# A nanobody against ribosome-binding factor A

We start with a nanobody that is modelled with its CDR3 loop lying against bacterial ribosome-binding factor A. All the structures and outcomes here are computed, and none is measured in an experiment.

Here is the target: MSRDFSRTVRVADQIQRELALLIQNEIMDPRVGMVTLTGVEVTRDYAYAKVFYTTLGGDENIQLVEEGLKHAAGFLRSQLAGKIRLRVVPQLQFVYDESVERGMKLSRLIDEAVGKA

And here is the starting design: QVQLVESGGGSVQAGGSLRLSCAASGNIDSIYIMGWFRQGPGKEREGVASIDTRDGSTYYTDSVKGRFTISQDNAKNTIYLQMNSLKPEDTAMYFCAGAEFYAKRPLNEAVYSYWGRGTQVTVSS

Computed backbone of the complex, before any changes:
Amino acid sequence: MSRDFSRTVRVADQIQRELALLIQNEIMDPRVGMVTLTGVEVTRDYAYAKVFYTTLGGDENIQLVEEGLKHAAGFLRSQLAGKIRLRVVPQLQFVYDESVERGMKLSRLIDEAVGKA
Amino acid sequence: QVQLVESGGGSVQAGGSLRLSCAASGNIDSIYIMGWFRQGPGKEREGVASIDTRDGSTYYTDSVKGRFTISQDNAKNTIYLQMNSLKPEDTAMYFCAGAEFYAKRPLNEAVYSYWGRGTQVTVSS
Repeated sequence: MSRDFSRTVRVADQIQRELALLIQNEIMDPRVGMVTLTGVEVTRDYAYAKVFYTTLGGDENIQLVEEGLKHAAGFLRSQLAGKIRLRVVPQLQFVYDESVERGMKLSRLIDEAVGKA
Repeated sequence: QVQLVESGGGSVQAGGSLRLSCAASGNIDSIYIMGWFRQGPGKEREGVASIDTRDGSTYYTDSVKGRFTISQDNAKNTIYLQMNSLKPEDTAMYFCAGAEFYAKRPLNEAVYSYWGRGTQVTVSS
């Protein structure tokens, strides 16, 4: 199913772009420094938005990043309200994108199966 | 959960001084920036001063630079606002606030998650 035919997909894409700019321009917290947003999923009633992210630089401080984003989430939501034209601004839930970690685990399993490990 | 309790407000004549205190309790290790805000009669609340609790860096709004000093006492989990050369325009309800992350604009009230009830400062001519 194409996301281009859904209003929630268009809204999710707008939220992702605006949040990326807000994080870059308004946050100085080192816990949030090199966060990259990888996707946004919005509920049909626009009450909640899951914001998927990764970190650059291979930093193992995922817990610190999660804490920093959690503490900044209310501020980011309030700033987002001035950037998007929705009657309801969704609550933000930041979720680490484990797709990079899953790819590394699969690579390890492949290596073990062919005798590299 | 963080509780913030302001004290030290009162009435003073123009040119006088007051020192405000804000005692923090609860999960204070989560607080990265503390600040003072004020709201005068019929005005919007504005940032006055902020302090980074880790390295002591400070910010001030232009109208109070040179007259007000924010400081902290880590042993008592307390911040202060020393207000010198007070003017009638400084009359306001003063609020202590705490933020859980570092922001580029620490005098923006949207940064702050915890707020005290406020203490009144009145400066008469």

We number residues sequentially along each chain, without an antibody scheme. The site on the target is a loop from Ile27 to Arg31, flanked by helical residues that include Glu26, His71, Ala72 and Phe75. The binder's Phe101 rests against the target's Ile27, Asp29, Ala72 and Phe75. Around it, the binder's Glu100, Tyr102 and Lys104 make backbone hydrogen bonds along the target's Glu26 to Arg31 stretch. Further out, the binder's Arg105 forms a salt bridge with Glu26, its Tyr32 hydrogen-bonds to Arg31, and its Ala110 and Val111 lean on Phe75.

1. We begin with S30D+Y102W+R105K, and the predicted verdict is destabilizing for binding. In the starting design, Tyr102 lies along the target's Met28, Asp29 and Pro30, Arg105 pairs with Glu26, and Ser30 has no lasting contact. The mutant cannot be placed reliably. A bulkier ring or an altered salt bridge could be responsible, but we cannot separate the mutations, and we keep the starting design.

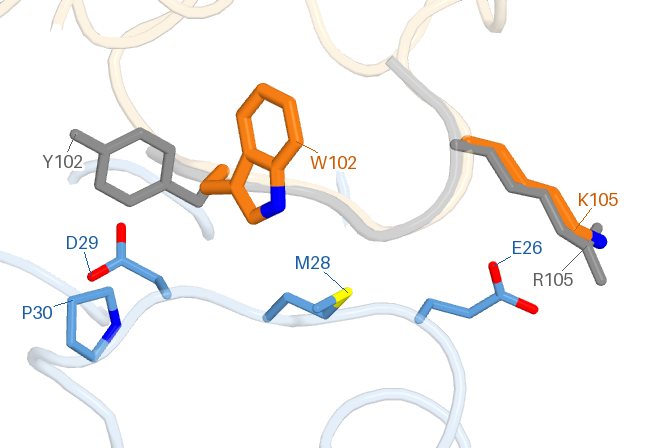
Y102W+R105K beside the target's Glu26, Met28, Asp29 and Pro30, with old side chains in gray, new ones in orange and target residues in blue. Only one of the repeated predictions is pictured each time, with dashes for its possible hydrogen bonds; only those that persist from model to model count as bonds in the text.

2. The mutant A110W is classed, by prediction, as strongly affinity-reducing. Ala110 sits against the target's Phe75, and with tryptophan there, no dependable pose emerges. The likely reason is that a space suited to a methyl group cannot take an indole ring. Alanine stays.

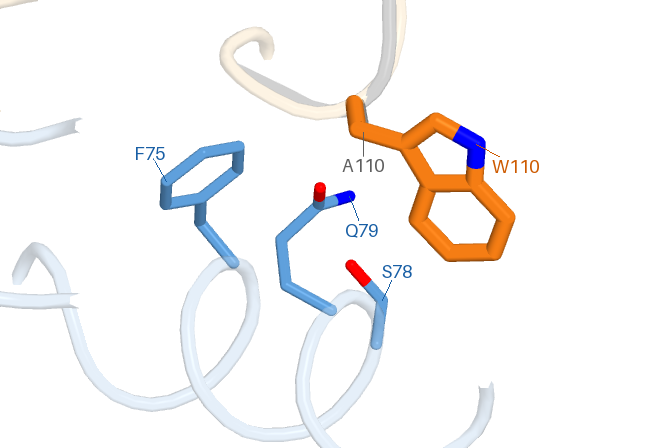
A110W, laid onto the earlier design's pose, with the target's Phe75, Ser78 and Gln79.

3. With Y102L, the complex is predicted to hold about as tightly as the best design so far. Leucine keeps the backbone hydrogen bonds to the target's Met28 and Asp29 but loses the packing against Asp29 and Pro30, while the binder's Glu100 gains a hydrogen bond to His71. This suggests that the aromatic ring is dispensable, but we do not carry the mutation forward.

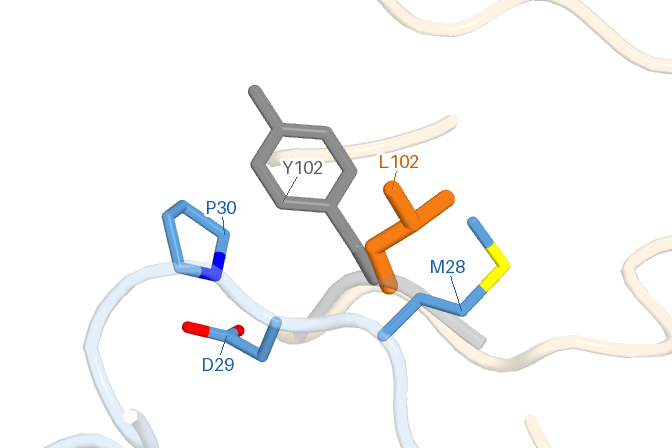
Y102L with the target's Met28, Asp29 and Pro30.

4. For this binder, E100G+Y102P is expected to hinder binding severely. Glu100 touches the target's His71, and Tyr102 pairs its backbone with Met28 and Asp29; the mutant has no trustworthy placement. Proline lacks the amide hydrogen such pairing can use, and glycine loosens a loop, so either might be at fault. We keep neither.

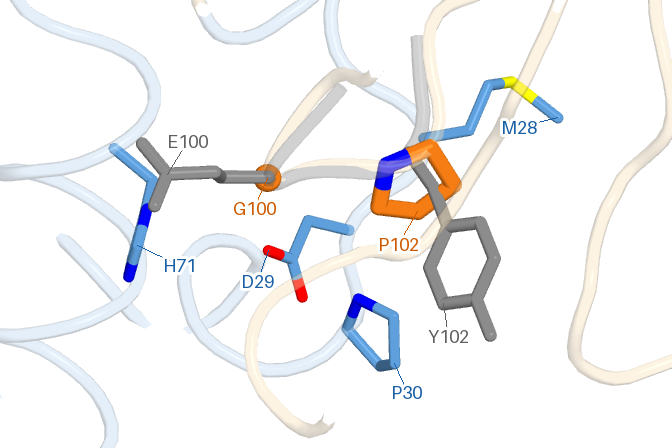
E100G+Y102P with the target's Met28, Asp29, Pro30 and His71.

5. Under E100T, predicted binding to the target is better. Threonine keeps the backbone hydrogen bond to the target's Arg31 and the packing on His71, and it adds a hydrogen bond to that histidine. The binder's Phe101 now reaches His71 too. A short side chain with a hydroxyl plausibly fits this spot more snugly than a long, charged one. This becomes the best design so far.

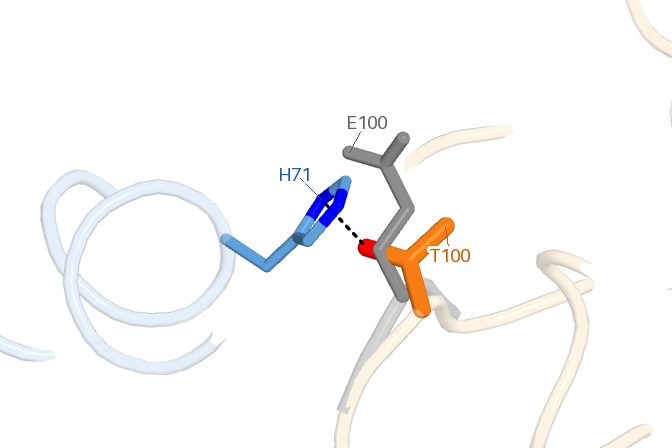
E100T with the target's His71.

6. For M34V, the computed verdict is neutral for binding. Neither methionine nor valine at this CDR1 position makes a persistent contact with the target, which fits an outcome that hardly moves. We continue with methionine.

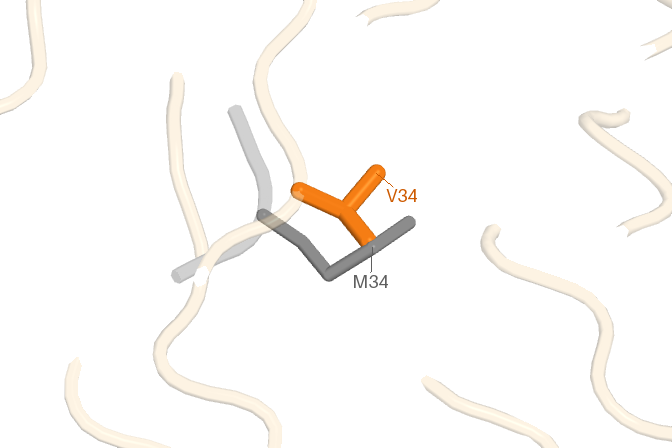
M34V, with no target residue near enough to draw.

7. The mutant I28V+Y102I is classed as affinity-enhancing in the prediction. The binder's position 28, in CDR1, has no stable contact before or after. Ile102 does what tyrosine does in the best design so far, bonding through its backbone to the target's Met28 and Asp29 and resting against both. A beta-branched residue may favor that backbone pairing, but the contacts do not explain the gain, and we cannot credit either mutation alone. Both go forward.

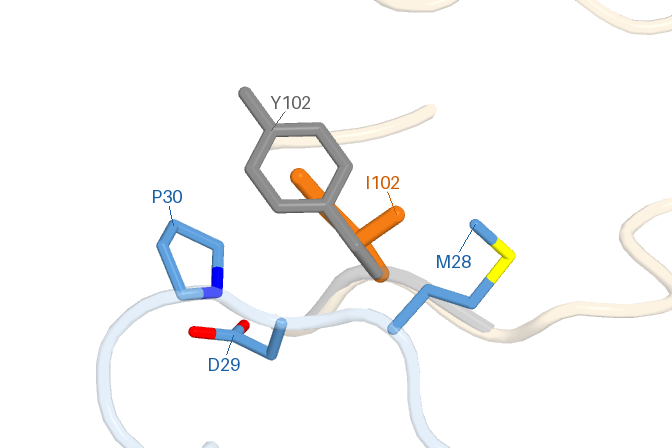
Y102I with the target's Met28, Asp29 and Pro30.

8. With R54L+F101R+A103V, the modelled complex holds far less tightly than the best design so far. Arg54 only grazes the target's Pro30, and Ala103 grazes Glu26 and Met28, whereas Phe101 nestles among Ile27, Asp29, His71, Ala72 and Phe75. The mutant finds no convincing pose. Putting a charge into that largely nonpolar patch is the natural suspect, though it is not tested alone. We drop all three.

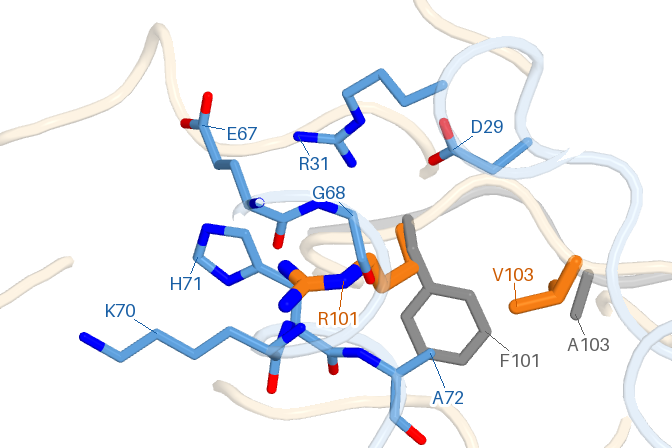
F101R+A103V, laid onto the earlier design's pose, with target residues including Asp29, Arg31, His71 and Ala72.

9. For this binder, A103S+R105H is predicted to hinder binding greatly. Ala103 has only glancing contacts, while Arg105 makes the salt bridge to the target's Glu26. Histidine is shorter and mostly uncharged, so it may fail to maintain that bridge. With the mutant's placement uncertain and serine added too, this remains an inference. Neither mutation is kept.

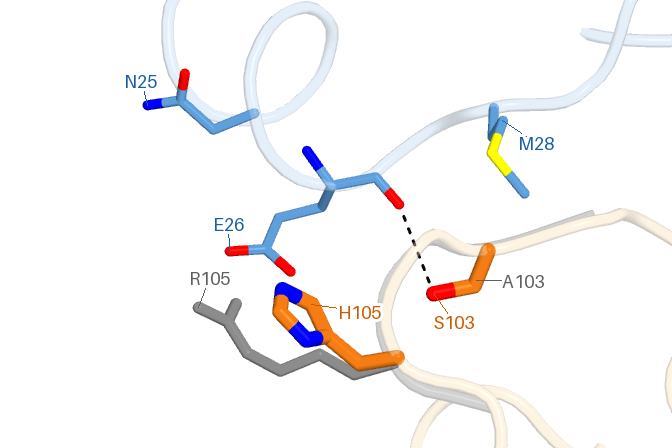
A103S+R105H with the target's Asn25, Glu26 and Met28.

10. Under R54M+T100N+A110F, computed binding is far worse. Asn100 reproduces threonine's contacts with the target's Arg31 and His71, and Met54 gives up only a faint touch on Pro30. Phe110, however, lies against the target's Ser78, whereas alanine lies against Phe75. Crowding at 110 would agree with A110W, although the other mutations may contribute. We set this mutant aside.

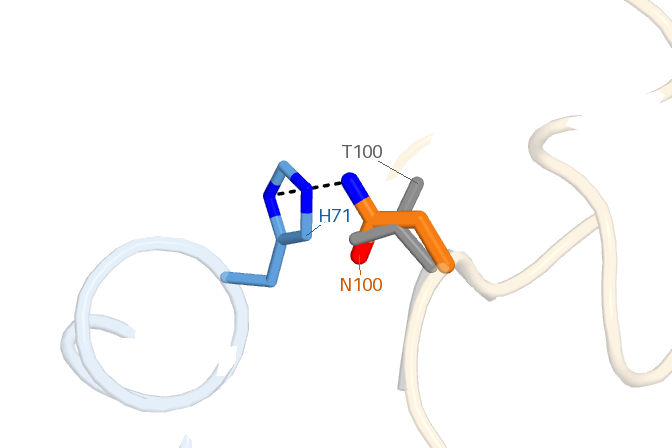
T100N with the target's His71.

11. The mutant K104L falls in the predicted class of strongly affinity-reducing. Like lysine, leucine pairs its backbone with the target's Glu26 and rests on Glu26 and Met28, so the contacts do not account for the loss. Perhaps the positive charge matters beside that acidic residue. Lysine stays.

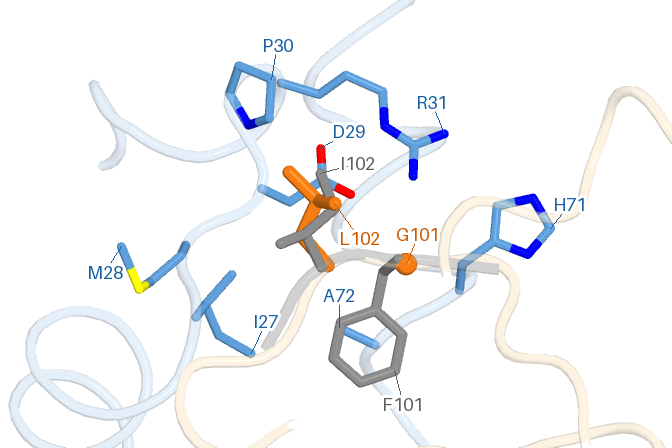
K104L with the target's Asn25, Glu26 and Met28.

12. Under K104L we have changed one residue at the interface; the numbering of that trial needs the mutant that precedes it, R54H+F101G+I102L, made from the same design, whose predicted verdict is strongly destabilizing for binding. That mutant has no reliable pose. Glycine removes the ring that lies against the target's Ile27, His71, Ala72 and Phe75, a likelier cause than changing the marginal Arg54 or using leucine at 102, which was tolerated earlier. None of these is kept.

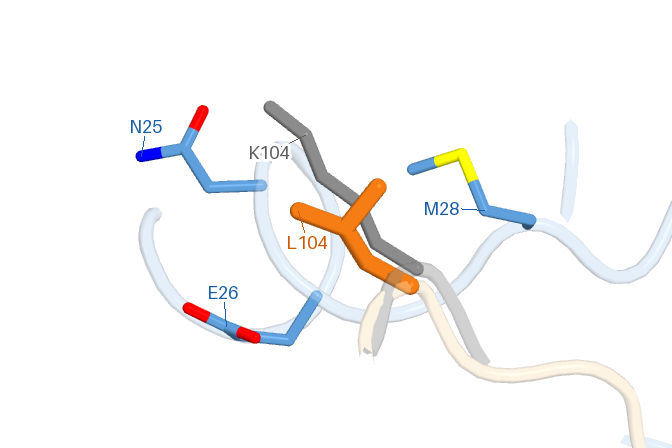
K104L, seen with the target's Asn25, Glu26 and Met28.

13. With M34V+D52S+P106T, the complex is predicted to hold more tightly than the best design so far. These positions lie in CDR1, CDR2 and CDR3, and none touches the target consistently before or after, so the contacts offer no explanation. An indirect effect on loop shape is possible. M34V alone was neutral in an earlier background, which points to the other mutations or the combination. All three go forward.

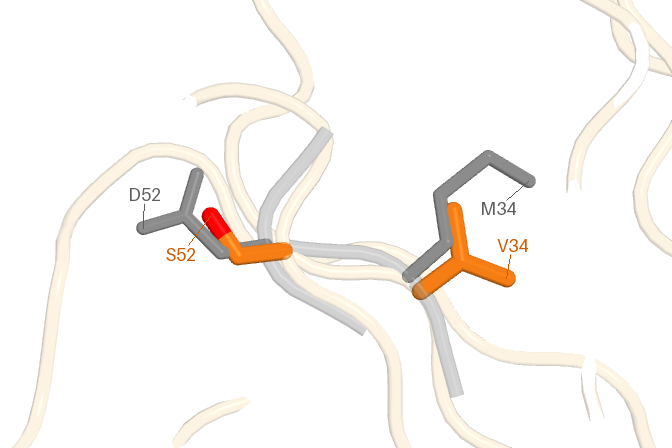
M34V+D52S, with no target residue near enough to draw.

14. For this binder, T100V+I102Y is expected to hinder binding severely. Valine still touches the target's His71 and makes backbone hydrogen bonds to Arg31 and His71, but it has no hydroxyl to offer. Tyr102 has the same contacts as isoleucine. The missing hydroxyl may matter, as may undoing part of mutant 7. We keep threonine and isoleucine.

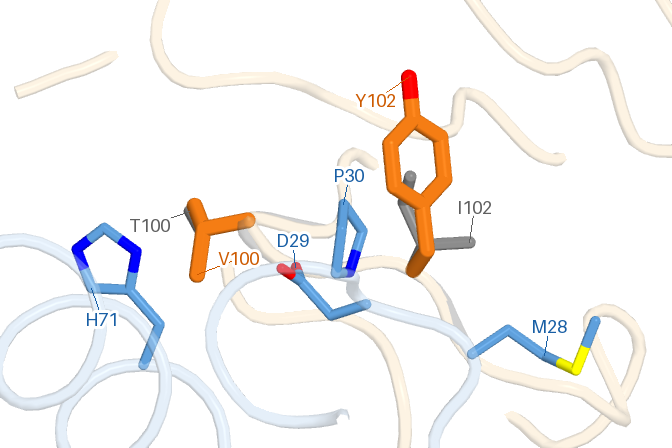
T100V+I102Y with the target's Met28, Asp29, Pro30 and His71.

15. Under K104N, modelled binding is worse. Asparagine retains the contacts with the target's Glu26 and Met28 and even adds a hydrogen bond to the backbone of Asn25. Both replacements at 104 remove a positive charge and both lose ground, which supports an electrostatic role for lysine. Again it stays.

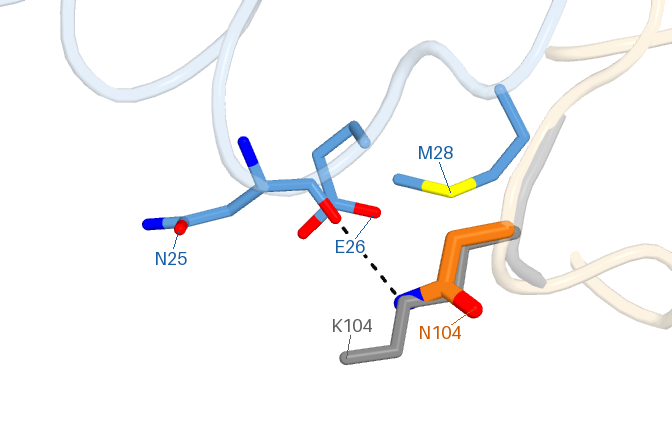
K104N with the target's Asn25, Glu26 and Met28.

16. For F101L+I102L+N108D, the predicted verdict is strongly destabilizing for binding. Leu101 keeps the target's Ile27, Ala72 and Phe75 but trades His71 for Asp29, and Leu102 matches isoleucine's contacts. Asp108 loses a light touch on Phe75, while the binder's Arg105 gains a hydrogen bond to Gln79. Leucine may fill the patch less well than a flat ring, though the mutations are not separated. We take none forward.

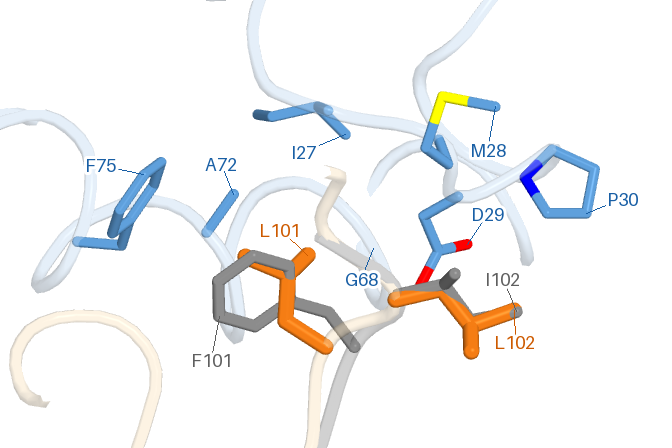
F101L+I102L with target residues including Ile27, Met28, Asp29, Ala72 and Phe75.

17. The mutant Y32W+F101T is computed to be strongly affinity-reducing. Beforehand, Tyr32 leans on the target's Arg31 and Phe101 covers Ile27, His71, Ala72 and Phe75; afterwards, the pose is too uncertain to read. Threonine is probably too small and polar to replace the ring, and tryptophan may carry its own cost. Both are discarded.

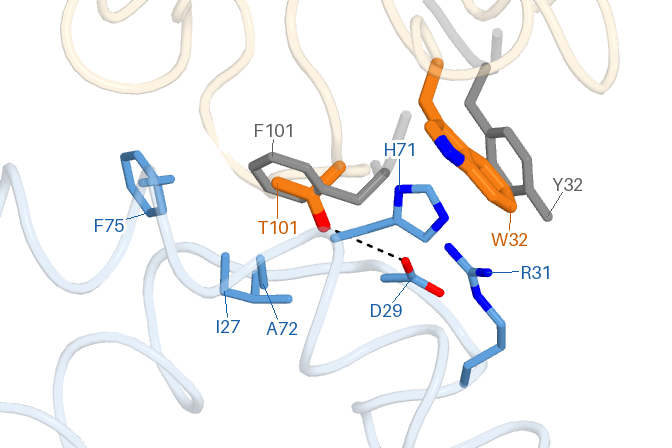
Y32W+F101T with the target's Ile27, Asp29, Arg31, His71, Ala72 and Phe75.

18. With F101H+A110Y, the complex is predicted to hold far less tightly than the best design so far. Both original residues touch the target's Phe75, and the mutant cannot be positioned with confidence. Histidine makes 101 more polar and tyrosine makes 110 much bulkier, so either could spoil the fit. We keep neither.

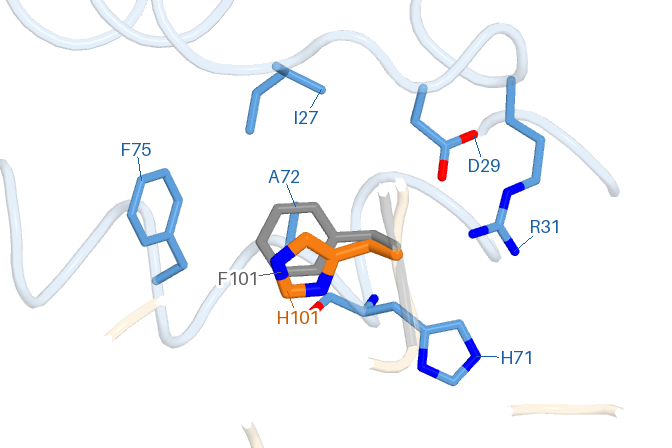
F101H, laid onto the earlier design's pose, with the target's Ile27, Asp29, Arg31, His71, Ala72 and Phe75.

The best design overall is mutant 13, which carries I28V+M34V+D52S+E100T+Y102I+P106T. Its predicted binding is far better than the starting design's, although confidence in the modelled interface is only moderate.

Here is its sequence: QVQLVESGGGSVQAGGSLRLSCAASGNVDSIYIVGWFRQGPGKEREGVASISTRDGSTYYTDSVKGRFTISQDNAKNTIYLQMNSLKPEDTAMYFCAGATFIAKRTLNEAVYSYWGRGTQVTVSS

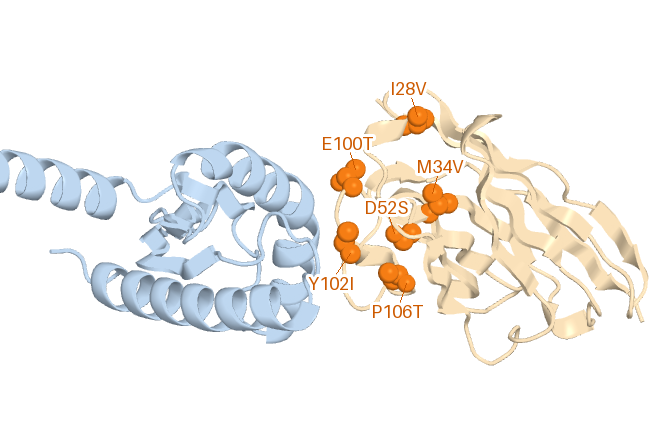
The whole final complex, with the target in pale blue, the binder in pale orange and the side chains that differ from the start as orange spheres.

So what does this target want from a binder? The predictions favor a CDR3 that pairs its backbone with the target's Glu26 to Arg31 stretch and sets phenylalanine at 101 against Ile27, His71, Ala72 and Phe75. They favor threonine at 100, hydrogen-bonded to the target's His71. Position 102 needs no ring, and isoleucine serves well there. Near the target's Glu26 they favor the positively charged Lys104 and Arg105, and against Phe75 a small Ala110, with Val111 alongside. What they suggest avoiding is bulk at 110, loss of charge at 104 and, on the evidence of combined mutations only, replacing Phe101 or Arg105 or putting proline at 102.